The target is a bacterial toxin 47 domain-containing protein: MVTDFNNAGVGNGKDLTGNNWKFDPGKDLDLRRTGKTYNDALDEAFNRTGLPKDQFEVTKWGKDINGKSIPVEWQGPNGASVNMDIPEWNNVKTNGTLGEGPSQPHIGYQTPGKGANRTRGHIFVDGVPATRR

The starting binder is a nanobody (VHH): QVQLQESGGGLVQAGGSLRLSCAGSGRGFSTYIMAWFRQAPGKEREFVSSIGGKGIVKVYRDSVKGRFTIARDNAANAVYLQMNSLKPEDTAVYYCAAFDIVTMLFYWGQGTQVTVSS

Predicted structure:
Amino acid sequence: MVTDFNNAGVGNGKDLTGNNWKFDPGKDLDLRRTGKTYNDALDEAFNRTGLPKDQFEVTKWGKDINGKSIPVEWQGPNGASVNMDIPEWNNVKTNGTLGEGPSQPHIGYQTPGKGANRTRGHIFVDGVPATRR
Amino acid sequence: QVQLQESGGGLVQAGGSLRLSCAGSGRGFSTYIMAWFRQAPGKEREFVSSIGGKGIVKVYRDSVKGRFTIARDNAANAVYLQMNSLKPEDTAVYYCAAFDIVTMLFYWGQGTQVTVSS
Repeated sequence: MVTDFNNAGVGNGKDLTGNNWKFDPGKDLDLRRTGKTYNDALDEAFNRTGLPKDQFEVTKWGKDINGKSIPVEWQGPNGASVNMDIPEWNNVKTNGTLGEGPSQPHIGYQTPGKGANRTRGHIFVDGVPATRR
Repeated sequence: QVQLQESGGGLVQAGGSLRLSCAGSGRGFSTYIMAWFRQAPGKEREFVSSIGGKGIVKVYRDSVKGRFTIARDNAANAVYLQMNSLKPEDTAVYYCAAFDIVTMLFYWGQGTQVTVSS
């Protein structure tokens, strides 16, 4: 049976991996293989910050594979943020250590606040066009 | 739906300065993140600088930091790029762009040529 990708269920993070990181459904969302795009993931990330998009500023521009520049980092009030990451393929950093966090392409978000009042989460999609890193 | 028109390009010797202007029309100019891009012959269009709607957050590509300054005047519906210490590698068509953070859409001007001679 061919399922409609627009109606595919949200994943539970099975097979997602990272360095000092595990999938947490309380703050992470797995939209891989659902037909959702990176724009859908951006919308969800902004929603999860609890702030409207128009309170954010673009703070970094990245390049896609064709060399086209697009926004890859947004900052809002009180430390809120949204970003695009394509983690290097489990690459060791130049200092010999692996970067923290998930290994798969995602949109990251951070709610306003500090310390324990702040949530950091990741919304996984099949691909993002560029990376802040 | 903003319309953009660049001006201020021209020929300048290396080490010289130019000031680009971008006139915007349409409603809600101050809600856009404004940016300058450039494209040299045979190369992809590349980001140069951006400025947030309130004029506070400014971003620059590394190769122009300290030489280029972006500014905006929301009352005049304008954004500017002051280019100092110009180098031949700055030669390109410069484009003004508006980015609507709510819709994630770009609006582009027609471009203005900057040529830096040695």

The site centres on the target's strand residues Glu57, Val58, Thr59, Trp61, Pro71 and Trp74, with Phe46 and Lys53 on helices. At the start, the binder's framework and CDR2 gather around target Trp61, while CDR3 covers mostly nonpolar side chains. Numbering is sequential along each chain and follows no antibody scheme. All structures and outcomes here are computed, and none comes from an experiment.

Assume binder Phe106 to Pro is introduced in CDR3. Is binding expected to drop?

Prediction: Yes, it drops sharply. Phe106 rests against target Trp61, and with proline the binder has no reliably modelled placement. Proline removes the aromatic ring and restricts the backbone, and either effect could be responsible.

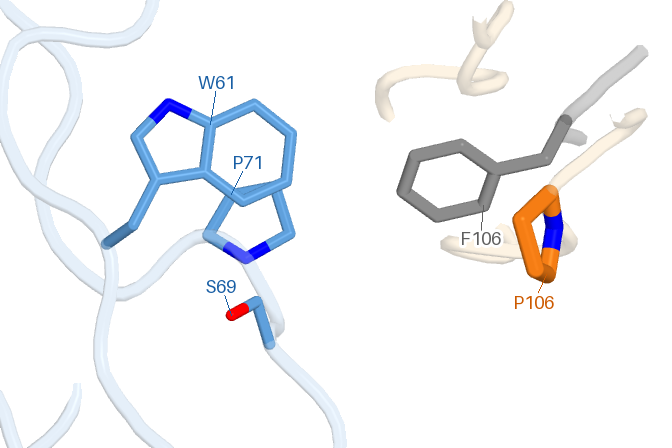
Phe106 to Pro, with the old side chain gray, the new one orange, and target Trp61, Ser69 and Pro71 blue. Here and below, any dashes link polar atoms that lie close in one sampled model; the text counts only contacts that most of the models share.

Is it correct to say that Ile101 to Val, in CDR3, outperforms the current lead, still the starting design?

Prediction: No, it underperforms by a wide margin. Ile101 lies against target Phe56 and Trp74, whereas the variant cannot be placed with confidence. Valine is only one carbon smaller, which suggests that reaching these rings takes isoleucine's full length.

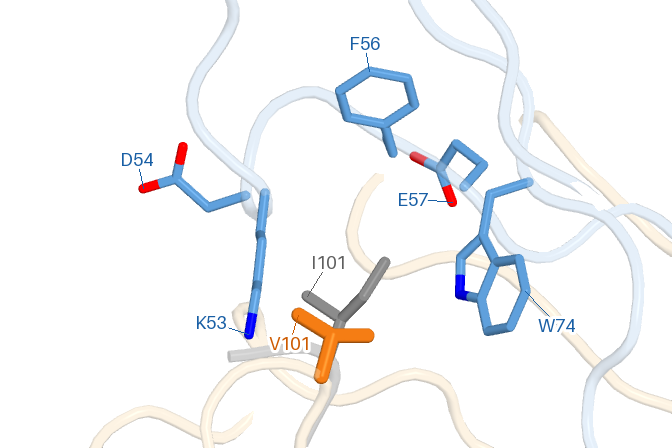
Ile101 to Val, laid onto the earlier design's pose, with target Lys53, Asp54, Phe56, Glu57 and Trp74.

Would Met104 to Phe, in CDR3, count as an affinity-maturing replacement?

Prediction: No, affinity stays about flat, so methionine is kept. Met104 touches target Phe46 and Trp74. Phenylalanine keeps Phe46 and trades Trp74 for Asn39, Leu42 and Asp43. Elsewhere, binder Gly53 gains a backbone hydrogen bond to target Glu57, and binder Ile101 reaches target Phe46. The added contacts bring no evident benefit.

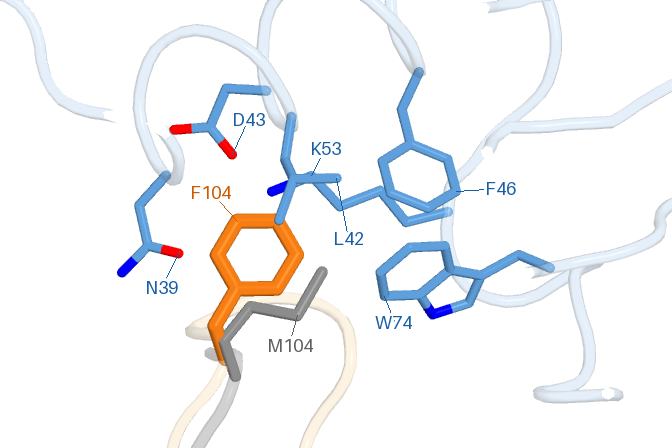
Met104 to Phe, with target Asn39, Leu42, Asp43, Phe46 and Trp74.

How does Val57 to Thr, in CDR2, compare with the current lead?

Prediction: It probably underperforms. Binder Val57 leans on target Glu57, and the threonine variant has no dependable bound model. The two side chains are similar in shape, so the cost may come from putting a hydroxyl where a methyl group sat.

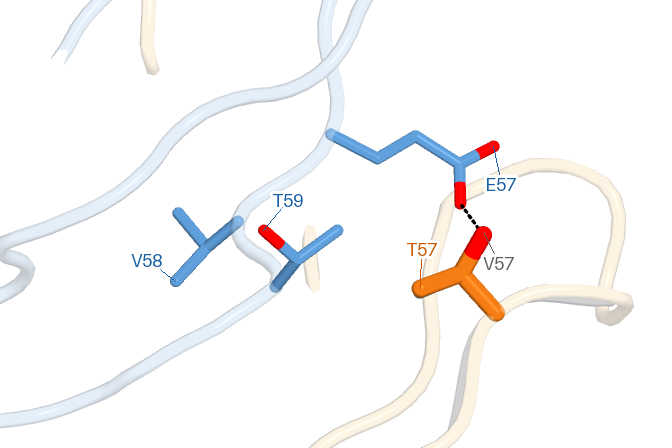
Val57 to Thr, beside target Glu57, Val58 and Thr59.

Suppose this round changes Phe106 to Gly in CDR3. Is binding expected to fall?

Prediction: Yes, it falls steeply. Glycine leaves no side chain to meet target Trp61, and the binder's position becomes uncertain. Since flexible glycine and rigid proline both fare poorly, the missing ring is the likely common cause.

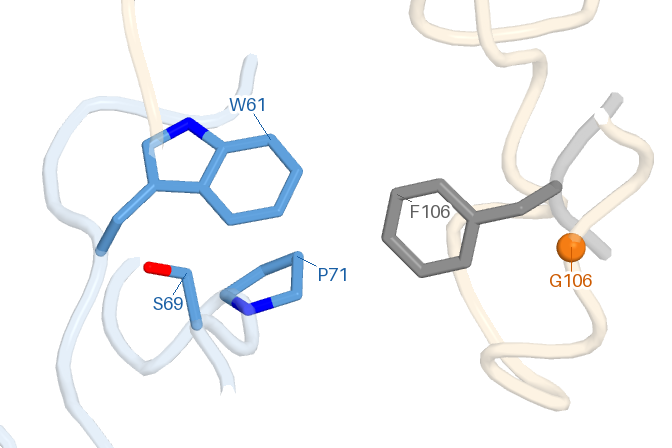
Phe106 to Gly, near target Trp61, Ser69 and Pro71.

Is it fair to say that Val59 to Glu, in CDR2, binds better than the current lead?

Prediction: No, it does far worse. Binder Val59 nestles against target Thr59 and Trp61, and no trustworthy complex emerges with glutamate. Partly burying a charge in place of that nonpolar contact would probably be costly.

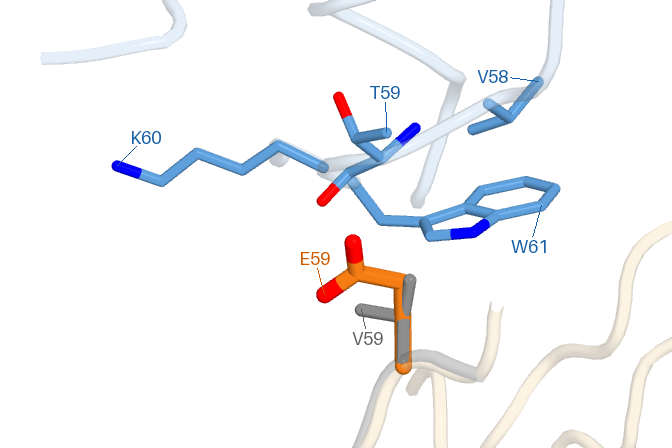
Val59 to Glu, overlaid on the earlier design's pose, with target Val58, Thr59, Lys60 and Trp61.

Would Ser50 to Gly, in CDR2, mature affinity?

Prediction: No, it erodes affinity severely. Ser50 both touches target Trp61 and hydrogen-bonds to it. Glycine has no hydroxyl to offer, and the variant finds no convincing placement, so this small polar contact appears to matter a great deal.

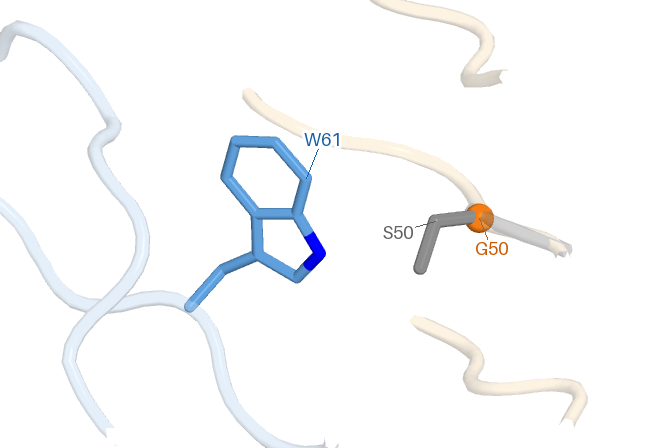
Ser50 to Gly, laid onto the earlier design's pose beside target Trp61.

How does Val102 to Thr, in CDR3, fare against the current lead?

Prediction: It probably falls far short, and its bound arrangement is uncertain. Val102 hydrogen-bonds to target Lys53 through its backbone, which threonine could also do, so that contact does not explain the loss.

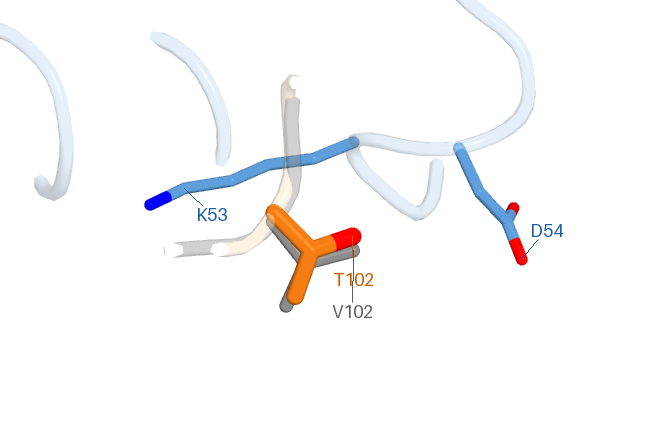
Val102 to Thr, with target Lys53 and Asp54.

Assume Phe99 to Tyr is introduced in CDR3. Is binding expected to drop?

Prediction: No, it rises greatly, and this variant becomes the current lead. Tyrosine covers target Val58 and Pro71 just as phenylalanine does, while binder Met104 shifts from target Trp74 to Leu42. The ring preserves the nonpolar fit, but no hydrogen bond appears for the new hydroxyl, leaving the size of the gain unexplained.

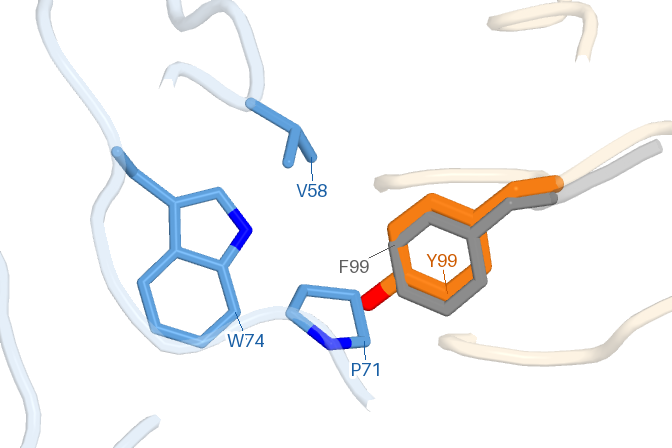
Phe99 to Tyr, with target Val58, Pro71 and Trp74.

With Tyr99 carried forward, is it correct to say that Phe106 to Tyr, in CDR3, outperforms the current lead?

Prediction: No, it underperforms heavily. In the current lead, Phe106 touches both Trp61 and Pro71 of the target, and tyrosine retains only Trp61. The hydroxyl may displace the ring or sit poorly in nonpolar surroundings. The same chemical change can thus have opposite effects within one loop.

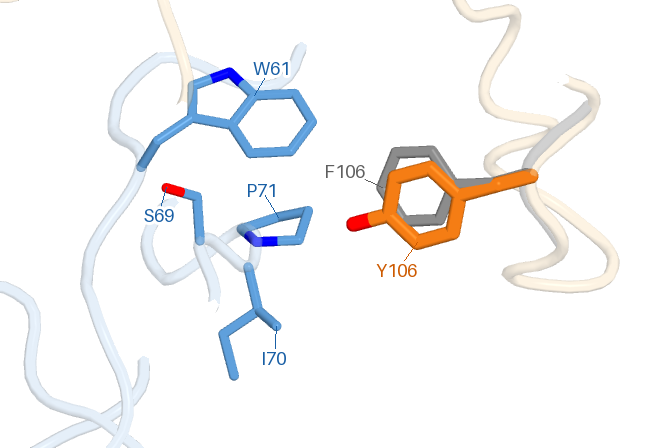
Phe106 to Tyr, with target Trp61, Ser69, Ile70 and Pro71.

Would Val57 to Phe, in CDR2, be considered affinity-maturing?

Prediction: No, affinity declines sharply. Phenylalanine keeps valine's contact with target Glu57, adds a backbone hydrogen bond to it and reaches target Thr59. However, the current lead's salt bridge from framework Glu46 to target Lys63 disappears. The bulky ring may shift the binder, gaining local contacts at the expense of the wider fit.

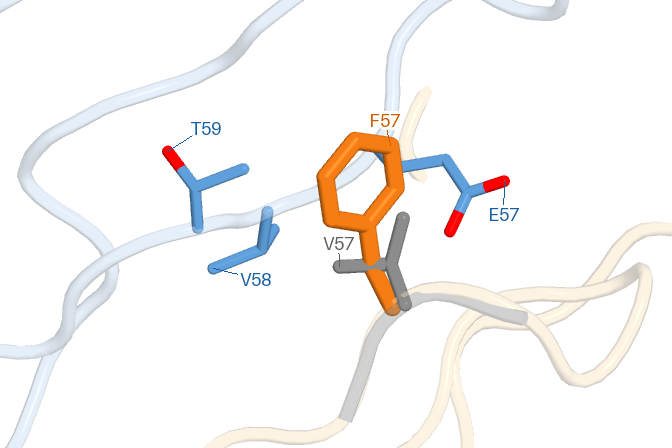
Val57 to Phe, beside target Glu57, Val58 and Thr59.

How does Val57 to Tyr measure up to the current lead?

Prediction: It probably does much worse. Where valine meets only target Glu57, tyrosine also spreads onto Thr59 and Gln75, and binder Glu46 again loses its bridge to target Lys63. Together with threonine and phenylalanine, this suggests that the position prefers something both compact and nonpolar.

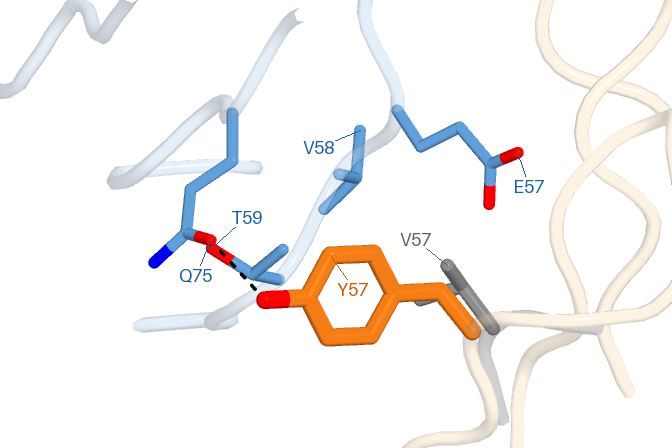
Val57 to Tyr, with target Glu57, Val58, Thr59 and Gln75.

Suppose this round changes Tyr99 to Lys in CDR3. Is binding expected to weaken?

Prediction: Yes, it weakens greatly. Tyr99 lies over target Val58 and Pro71, while the lysine variant cannot be positioned reliably. A flexible, charged chain is presumably a poor substitute for a flat ring on this nonpolar patch.

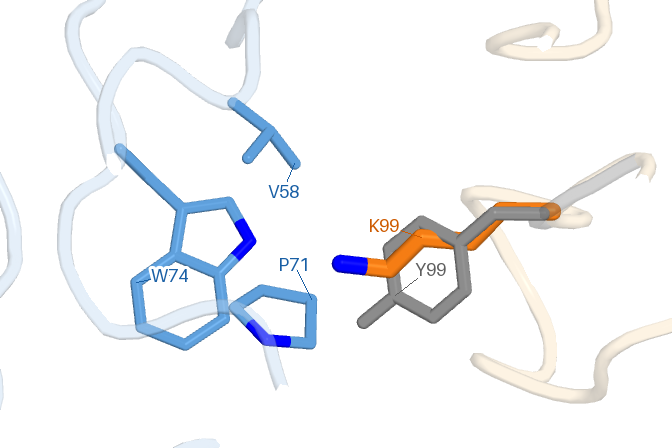
Tyr99 to Lys, overlaid on the earlier design's pose, with target Val58, Pro71 and Trp74.

Is it fair to say that Gly53 to Arg, in CDR2, binds better than the current lead?

Prediction: Yes, it does better and becomes the current lead. Glycine only grazes target Glu57. Arginine forms a salt bridge and a backbone hydrogen bond with it, hydrogen-bonds to the backbones of target Asp54 and Phe56, and rests against Asp54. Binder Phe37 loses contact with target Ser69, but a long, positive side chain on this acidic stretch seems to outweigh that.

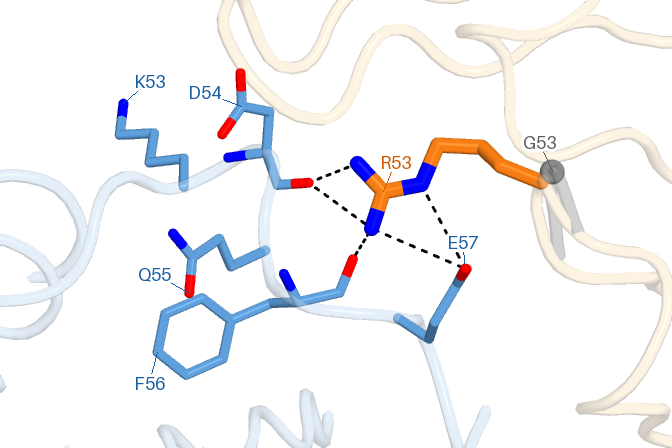
Gly53 to Arg, with target Lys53, Asp54, Gln55, Phe56 and Glu57.

With Arg53 and Tyr99 in place, would Val59 to Ala, in CDR2, mature affinity?

Prediction: No, it erodes affinity. Valine sits firmly against target Thr59 and Trp61, which alanine hardly reaches. As with glutamate here, the likely problem is the loss of well-fitted nonpolar bulk.

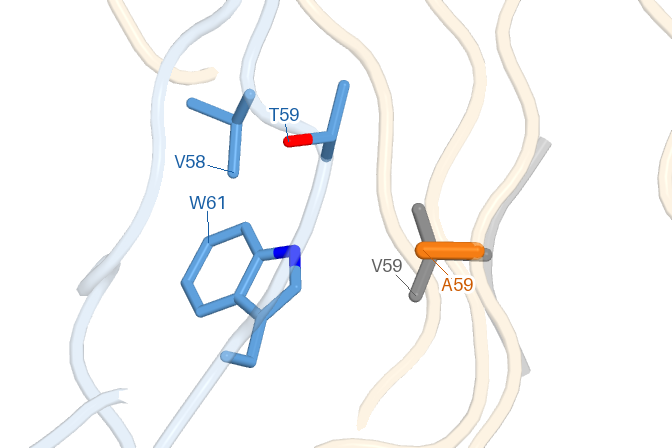
Val59 to Ala, with target Val58, Thr59 and Trp61.

How does Tyr99 to Met, in CDR3, compare with the current lead?

Prediction: It probably underperforms by a large margin. Methionine keeps target Pro71 but gives up Val58. Binder Phe106 also loses target Pro71, while binder Met104 regains target Trp74. Nonpolar character alone seems insufficient, and the ring may help to seat its neighbours.

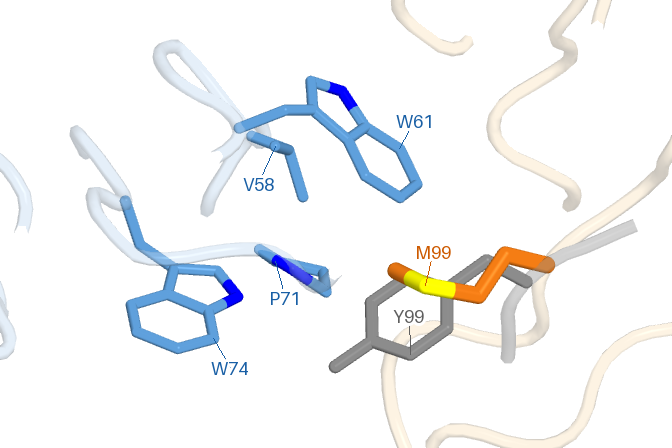
Tyr99 to Met, with target Val58, Trp61, Pro71 and Trp74.

The best design overall carries Gly53 to Arg and Phe99 to Tyr. It is predicted to bind far better than the start, and its interface is modelled with confidence.

Its sequence is: QVQLQESGGGLVQAGGSLRLSCAGSGRGFSTYIMAWFRQAPGKEREFVSSIGRKGIVKVYRDSVKGRFTIARDNAANAVYLQMNSLKPEDTAVYYCAAYDIVTMLFYWGQGTQVTVSS

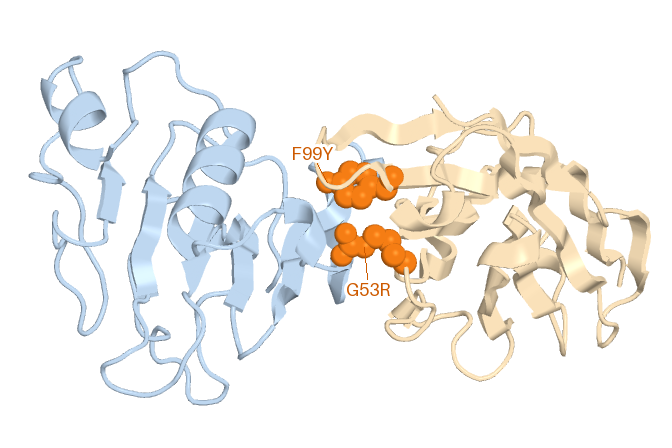
The final complex, with the target pale blue, the binder pale orange, and binder Arg53 and Tyr99 as orange spheres.

What does this target want from a binder?

The predictions favor close packing around target Trp61, supplied by the binder's framework Phe37 and Phe47, a hydrogen-bonding serine at 50, valine at 59 and phenylalanine at 106. Over target Val58 and Pro71, they favor an aromatic ring at binder position 99, with tyrosine well ahead of phenylalanine. Arginine at binder position 53 suits the acidic stretch from target Asp54 to Glu57. Isoleucine at 101 reaches target Phe56 and Trp74, while position 104 accepts either methionine or phenylalanine against target Phe46.

They argue against trimming the binder's side chains at 50, 59, 101 or 106, placing glutamate at 59, or replacing the ring at 99 with lysine or methionine. They also disfavor a hydroxyl at 57, 102 or 106, and an aromatic ring at 57, even though it touches more of the target.